The target is a helix-turn-helix domain-containing protein from Burkholderiaceae.

Target sequence: MKKKNAQPTKGQSSAKRQRDFTGTDNPRHLRAVAALQLRPMPREELDSIAVCSNGPDLIATLCAKGLNVLCPKVPYIDPDGTEVLRGVYHLSNADCRKIVRWLRNRAEGGAC

Starting minibinder: PSYVEIQFTKILKEMGYSEEEAERIVQEIWRIFGTSQSIEDAFRRLRENGLFRIFVTLLRRMN

Structure prediction before any mutation:
């Protein structure tokens, strides 16, 4: 079976075979993931969560492990009344599914 | 709210929880993960708080 294009005629495609989240036991990673599962988070707030590690560095580590954490710029009004753009981290739908699959595997012992 | 919060809340409401109680359960689950030293620590604490079976049900249904 050819890996490139001959395979996709089945119900599975190469695009749906995305990398799984390899997981983590680092408490800071767990804290960041847990916070992002609840809501999108401004960069400043994530930096507070990752006190012992830089927030952007923590996010880069999660992405190296298989997540694709998004950081769109979102307008908001700062305390001076000025409209500015700031980055807001959030998990994509795929990220959420990868984390849930990982946790399910851990909770059920990986065998099912 | 995140995708998982929306899905978990929906599933909990299907199980008979009110929207407010469902939100509280989801927040408590992720708060436990956010204050645990490891995944195993989080699972133990979910058991101690009576949340582990609900959590596993949520994981199974969310697909």
């Amino acid at each position: 079976m050819k890996k490139k294009n001959a395979q996709p005629t089945k119900g599975q495609s190469s695009a749906k075979r995305q990398r799984d989240f390899t997981g983590t036991d680092n408490p800071r990673h767990l804290r960041a993931v847990a916070a992002l599962q609840l809501r999108p988070m401004p960069r400043e707030e994530l930096d507070s969560i990752a006190v012992c590690s830089n927030g952007p560095d923590l996010i880069a580590t999660l992405c190296a492990k298989g997540l694709n954490v998004l950081c769109p710029k979102v307008p908001y009004i700062d305390p001076d009344g000025t409209e500015v753009l700031r980055g807001v981290y959030h998990l994509s739908n795929a990220d959420c599914r990868k984390i849930v699959r990982w946790l399910r595997n851990r909770a059920e012992g990986g065998a099912c | 709210p995140s995708y998982v919060e929306i899905q978990f809340t929906k599933i909990l409401k299907e199980m008979g929880y009110s929207e407010e109680e469902a939100e509280r359960i989801v927040q408590e689950i992720w708060r436990i993960f956010g204050t645990s030293q490891s995944i195993e620590d989080a699972f133990r604490r979910l058991r101690e708080n009576g949340l582990f079976r609900i959590f596993v049900t949520l994981l199974r249904r969310m697909n």

All structures and outcomes here are computed predictions rather than measurements, so real binding may differ.

Round 1 makes the replacements P1A/F8M in the starting binder. P1, at the N-terminus, only grazes target L38, and F8 in helix 1 only grazes target V100. The variant ranks about the same, so the start remains the working design. A1 is as marginal as the proline, and M8 has no consistent contact with the target, which suggests that neither position contributes much.

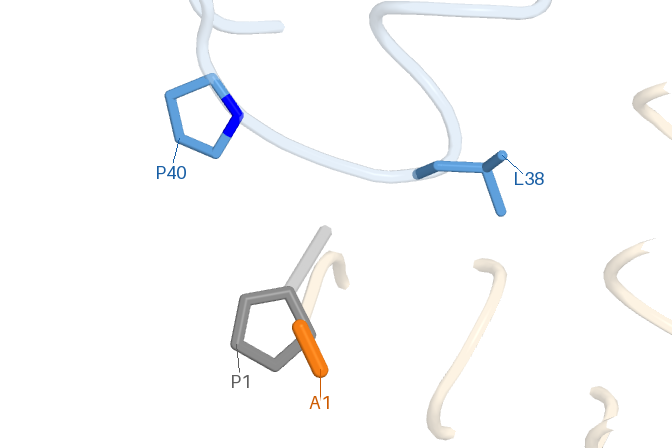
P1A near target L38 and P40, with the old side chain in gray, the new one in orange and target residues in blue. Only one of the repeated predictions is pictured each time, with dashes for its possible hydrogen bonds; the text goes by what most predictions agree on, which may be fewer bonds.

Round 2 tries W30F in binder helix 2, where the tryptophan lies against target A34, Q37, L38 and L103. This ranks worse and is dropped. F30 keeps target Q37 and L38 but loses A34 and L103, while binder S2 shifts its packing from target Q37 to L38. The smaller ring probably cannot span the two target helices as the indole does.

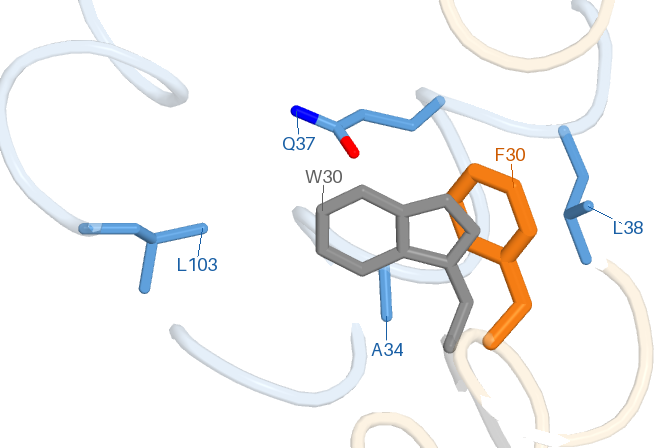
W30F with target A34, Q37, L38 and L103.

Round 3 combines two loop replacements, P1V/Q37F. Binder P1 brushes target L38, and the binder's own Q37 sits at the fringe of target D25 and P27. The ranking hardly moves, and neither is kept. V1 and F37 make the same faint contacts, so the added hydrophobic surface seems to find nowhere to bury itself.

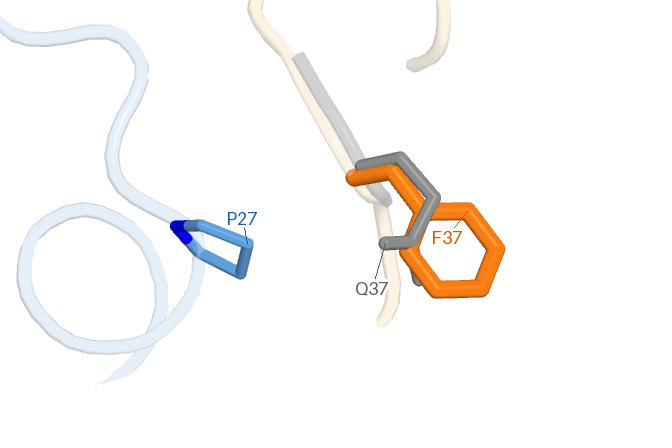
Binder replacement Q37F beside target P27.

Round 4 tests Y3K/G34H. Y3 in binder helix 1 rests on target N93, C96 and R97, while G34 in helix 2 just reaches target R31 and A34. The pair ranks far worse and is discarded. No reliable pose is predicted, so there are no new contacts to interpret. Lysine might give up aromatic packing while bringing a positive charge near target R97, or histidine might crowd a spot that suits glycine, but the effects cannot be separated.

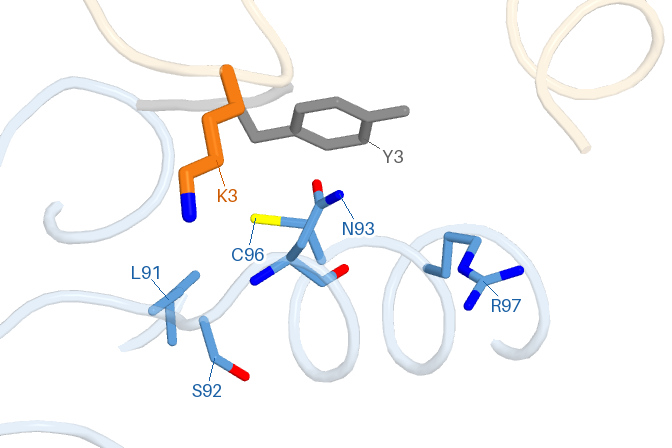
Y3K with target L91, S92, N93, C96 and R97.

Round 5 makes F33I in binder helix 2, where the phenylalanine contacts target L103. It ranks better and becomes the working design. I33 itself only skims target L30 and A34. However, binder I39 and F43 in helix 3 now meet target L103, with I39 giving up its packing against target L30. The gain may be indirect, with the smaller side chain letting helix 3 settle onto the leucine.

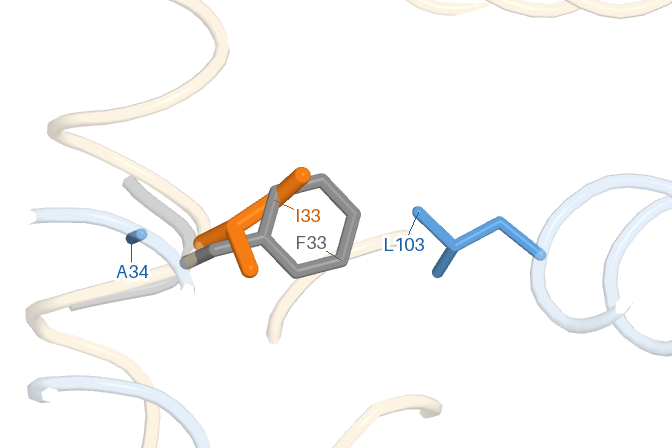
F33I with target A34 and L103.

Round 6 tries N63Q at the binder's C-terminus, where the asparagine has no lasting contact with the target. The rank is essentially unchanged, and the working design keeps N63. Glutamine finds no regular partner either, as might be expected from slightly lengthening a free terminal side chain.

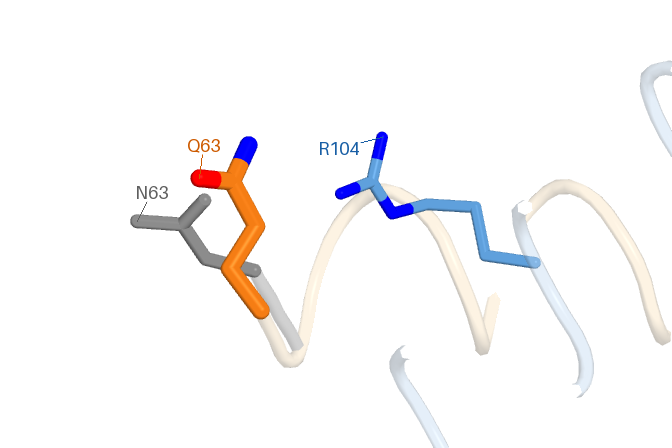
N63Q near target R104.

Round 7 changes two neighbors in binder helix 2 with W30Y/I33W. W30 covers target A34, Q37, L38 and L103, while I33 lightly touches target L30 and A34. The result ranks level with the working design and is not adopted. Y30 loses target L103 but keeps the rest and hydrogen bonds to target Q37. W33 hydrogen bonds to the backbone of target L30 and lies against V33, A34, Q37, I99 and L103. Meanwhile, binder I39 loses its backbone hydrogen bond to target D25 and its contact with W102. Gains along helix 2 plausibly offset losses along helix 3.

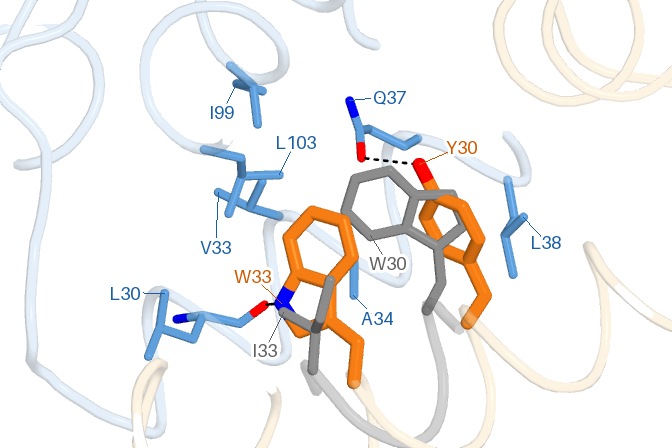
W30Y/I33W among target L30, V33, A34, Q37, L38, I99 and L103.

Round 8 introduces M62F in binder helix 4, where the methionine sits against target V100. It ranks neither better nor worse, so methionine stays. F62 touches target R97 as well as V100, and the backbone of binder N63 gains a hydrogen bond to that arginine. The site apparently accepts either hydrophobic side chain, though the contacts do not explain why the additions bring no benefit.

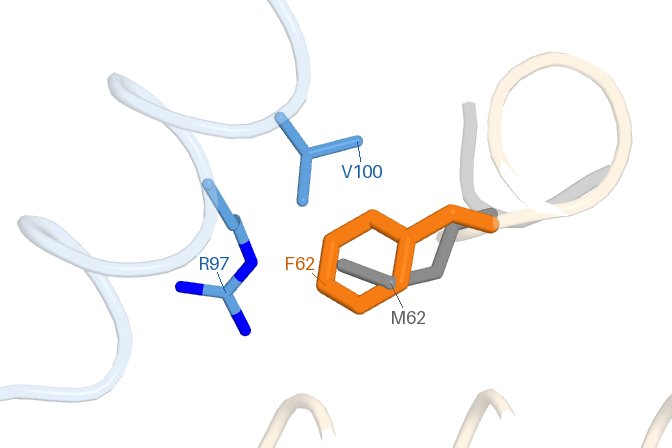
M62F with target R97 and V100.

Round 9 makes V4T in binder helix 1, where the valine is tucked against target Q37 and C96. The variant ranks better, and T4 joins I33 in the working design. Threonine preserves both contacts and adds a hydrogen bond to target Q37. Elsewhere, binder M62 picks up target C96, and the binder N63 backbone bonds to target R97. The likely advantage is that threonine keeps valine's branched shape while offering a hydroxyl to a polar neighbor.

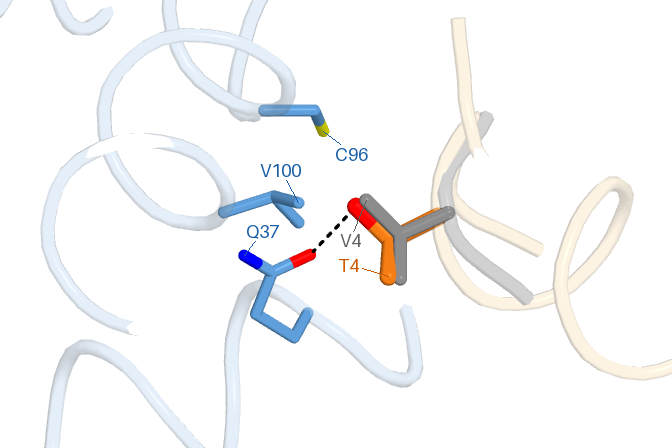
V4T with target Q37, C96 and V100.

Round 10 tests N63S, with the binder's asparagine now hydrogen bonded through its backbone to target R97. There is no real change in rank, and the replacement is left out. S63 bonds to target R104 instead, binder V56 gains contact with target E108, and binder R60 leans on target R104 and E108. The C-terminal end may simply be trading one exposed arrangement for another of similar worth.

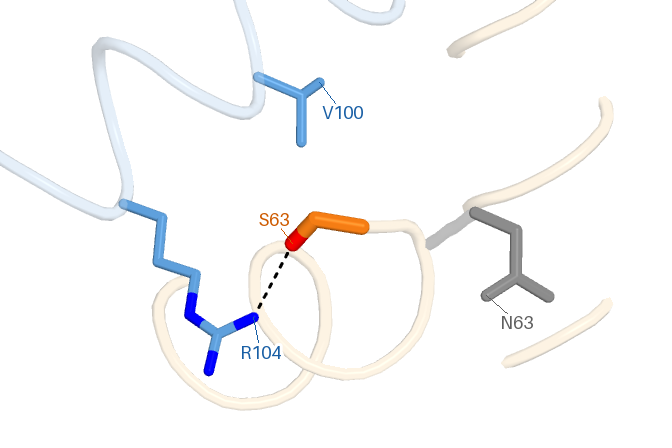
N63S near target V100 and R104, with the old binder laid onto the new pose.

Round 11 pairs W30V/N63Q. Binder W30 still spans target A34, Q37, L38 and L103, and N63 has its backbone bond to target R97. This combination ranks worse, leaving the working design as it is. V30 reaches only target A34 and L38, and Q63 merely brushes target R97 and R104. Binder Y3 also loses a hydrogen bond to target R97, although S2 gains one to target Q37. Since N63Q alone is neutral in round 6, the missing indole is the likelier cause, in line with W30F.

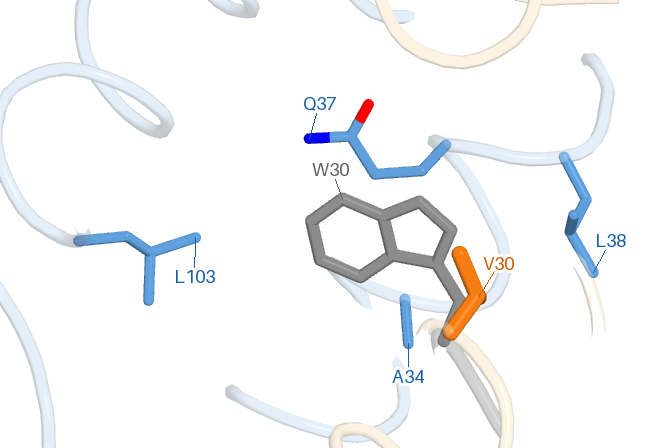
W30V with target A34, Q37, L38 and L103.

Round 12 tries Y3F in binder helix 1. The tyrosine lies across target N93, C96 and R97 and hydrogen bonds to the arginine. The two versions rank about equally, and tyrosine is retained. F3 keeps the packing without the hydrogen bond, and the binder N63 backbone also lets go of target R97. This suggests that the ring matters more here than the hydroxyl.

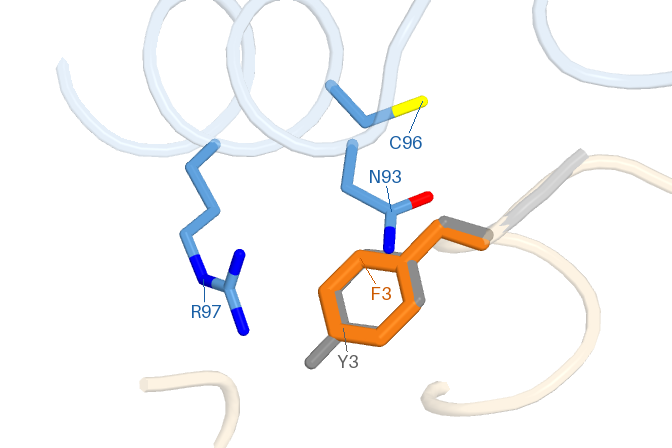
Y3F with target N93, C96 and R97.

Round 13 makes E5A/N63Q. E5 in binder helix 1 has only glancing contact with target Q37 and L38, while the N63 backbone bonds to target R97. The pair ranks better, and both replacements enter the working design. A5 nestles against target L38, whereas Q63 scarcely reaches target R97. Binder S2 gains a backbone-to-backbone hydrogen bond with target L38, and binder R60 adds packing against target E108. Alanine favors helices and may let the N-terminus approach the leucine more closely than a charged glutamate does. The neutral result for N63Q in round 6 points toward E5A, but E5A is not tested alone.

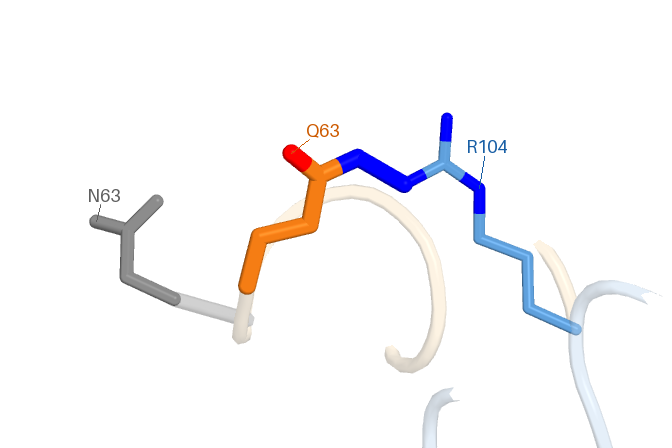
N63Q shown with target R104.

Round 14 tests P1Q/F52L. Binder P1 hovers at the edge of target L38, R39 and P40, and F52 in helix 4 contacts target A107. The ranking holds steady, and neither is carried forward. Q1 stays peripheral, and L52 makes no stable target contact. Binder F43 loses target L103, while the L59 backbone gains a hydrogen bond to target R104. The contact made by F52 therefore looks dispensable, at least in this combination.

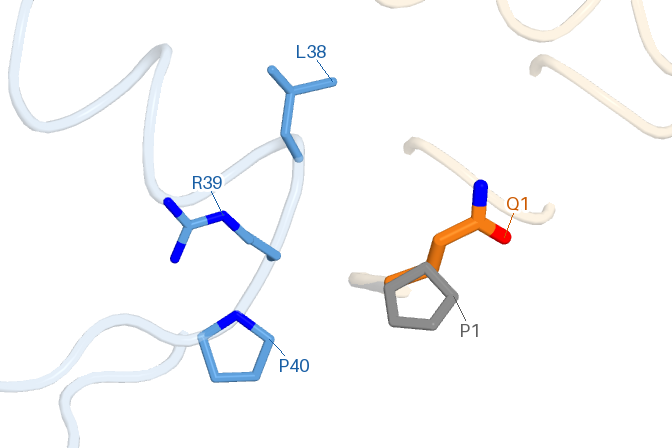
P1Q with target L38, R39 and P40.

Round 15 makes R60G in binder helix 4, where the arginine lies against target E108 and forms a salt bridge with it. The variant ranks on a par with the working design, which keeps R60. G60 only grazes target R104, and the binder L59 backbone gains a hydrogen bond to that residue. Salt bridges exposed to water often contribute little net stability, which may be why this one is not missed.

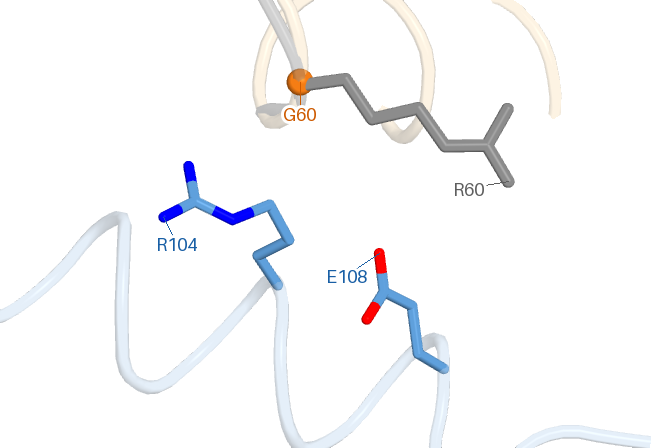
R60G with target R104 and E108.

Round 16 tries E40D in binder helix 3, where the glutamate now has only slight contact with target D25 and R106. It ranks much the same and is not taken up. The shorter D40 forms a salt bridge with target R106. As in round 15, a charge pair at the rim seems to count for little.

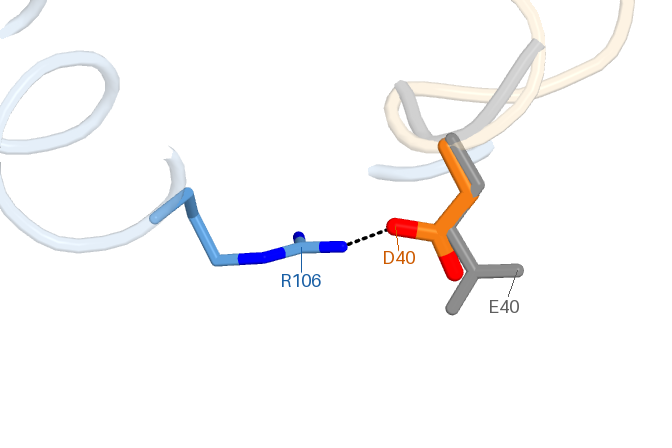
E40D beside target R106.

Round 17 places L59H in binder helix 4, where the leucine fits against target V100, L103 and R104. The rank stays about where it is, and leucine remains. H59 keeps those contacts and adds a backbone hydrogen bond to target R104, while binder F43 loses target L103. Histidine probably fills enough of the same space to stand in for leucine despite being more polar.

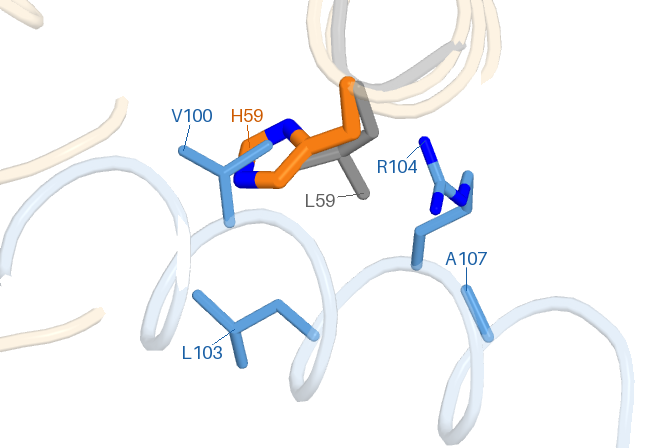
L59H with target V100, L103, R104 and A107.

The best design overall is the working design from round 13, carrying V4T/E5A/F33I/N63Q. It ranks far better than the start, and its interface is predicted with confidence.

Final sequence: PSYTAIQFTKILKEMGYSEEEAERIVQEIWRIIGTSQSIEDAFRRLRENGLFRIFVTLLRRMQ

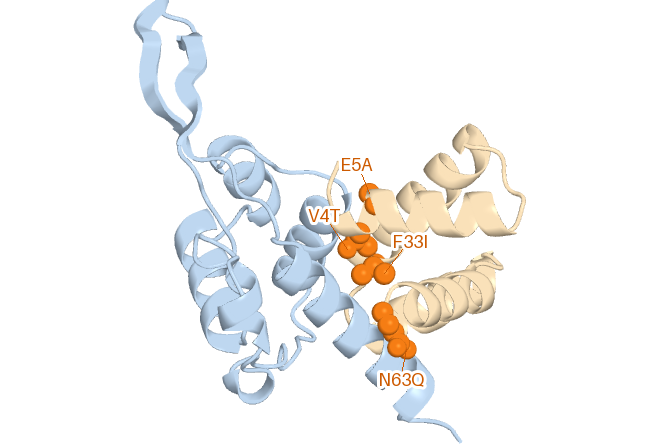
The whole final complex, with the target in pale blue, the binder in pale orange and side chains that differ from the start as orange spheres.

The predictions favor a binder that covers the target's hydrophobic helical surface around A34, L38, V100 and L103 while giving target Q37 hydrogen bond partners. At the binder's N-terminal end, that means S2 bonding to the target backbone, an aromatic ring at position 3, threonine rather than valine at 4, and probably a small uncharged residue at 5. In helix 2, they favor tryptophan at 30 with isoleucine rather than phenylalanine at 33, although Y30 together with W33 does about as well. Binder I39, F43, F55 and L59 surround target L103, and binder M62 covers target C96, R97 and V100. Sizable, mostly hydrophobic side chains suit these sites, with histidine tolerated at 59 and phenylalanine at 62.

The changes to avoid, by these predictions, are shrinking binder position 30 without adding bulk nearby, and the Y3K/G34H combination. Varying the terminal residues, or adding or removing a salt bridge at the rim, does little for predicted binding.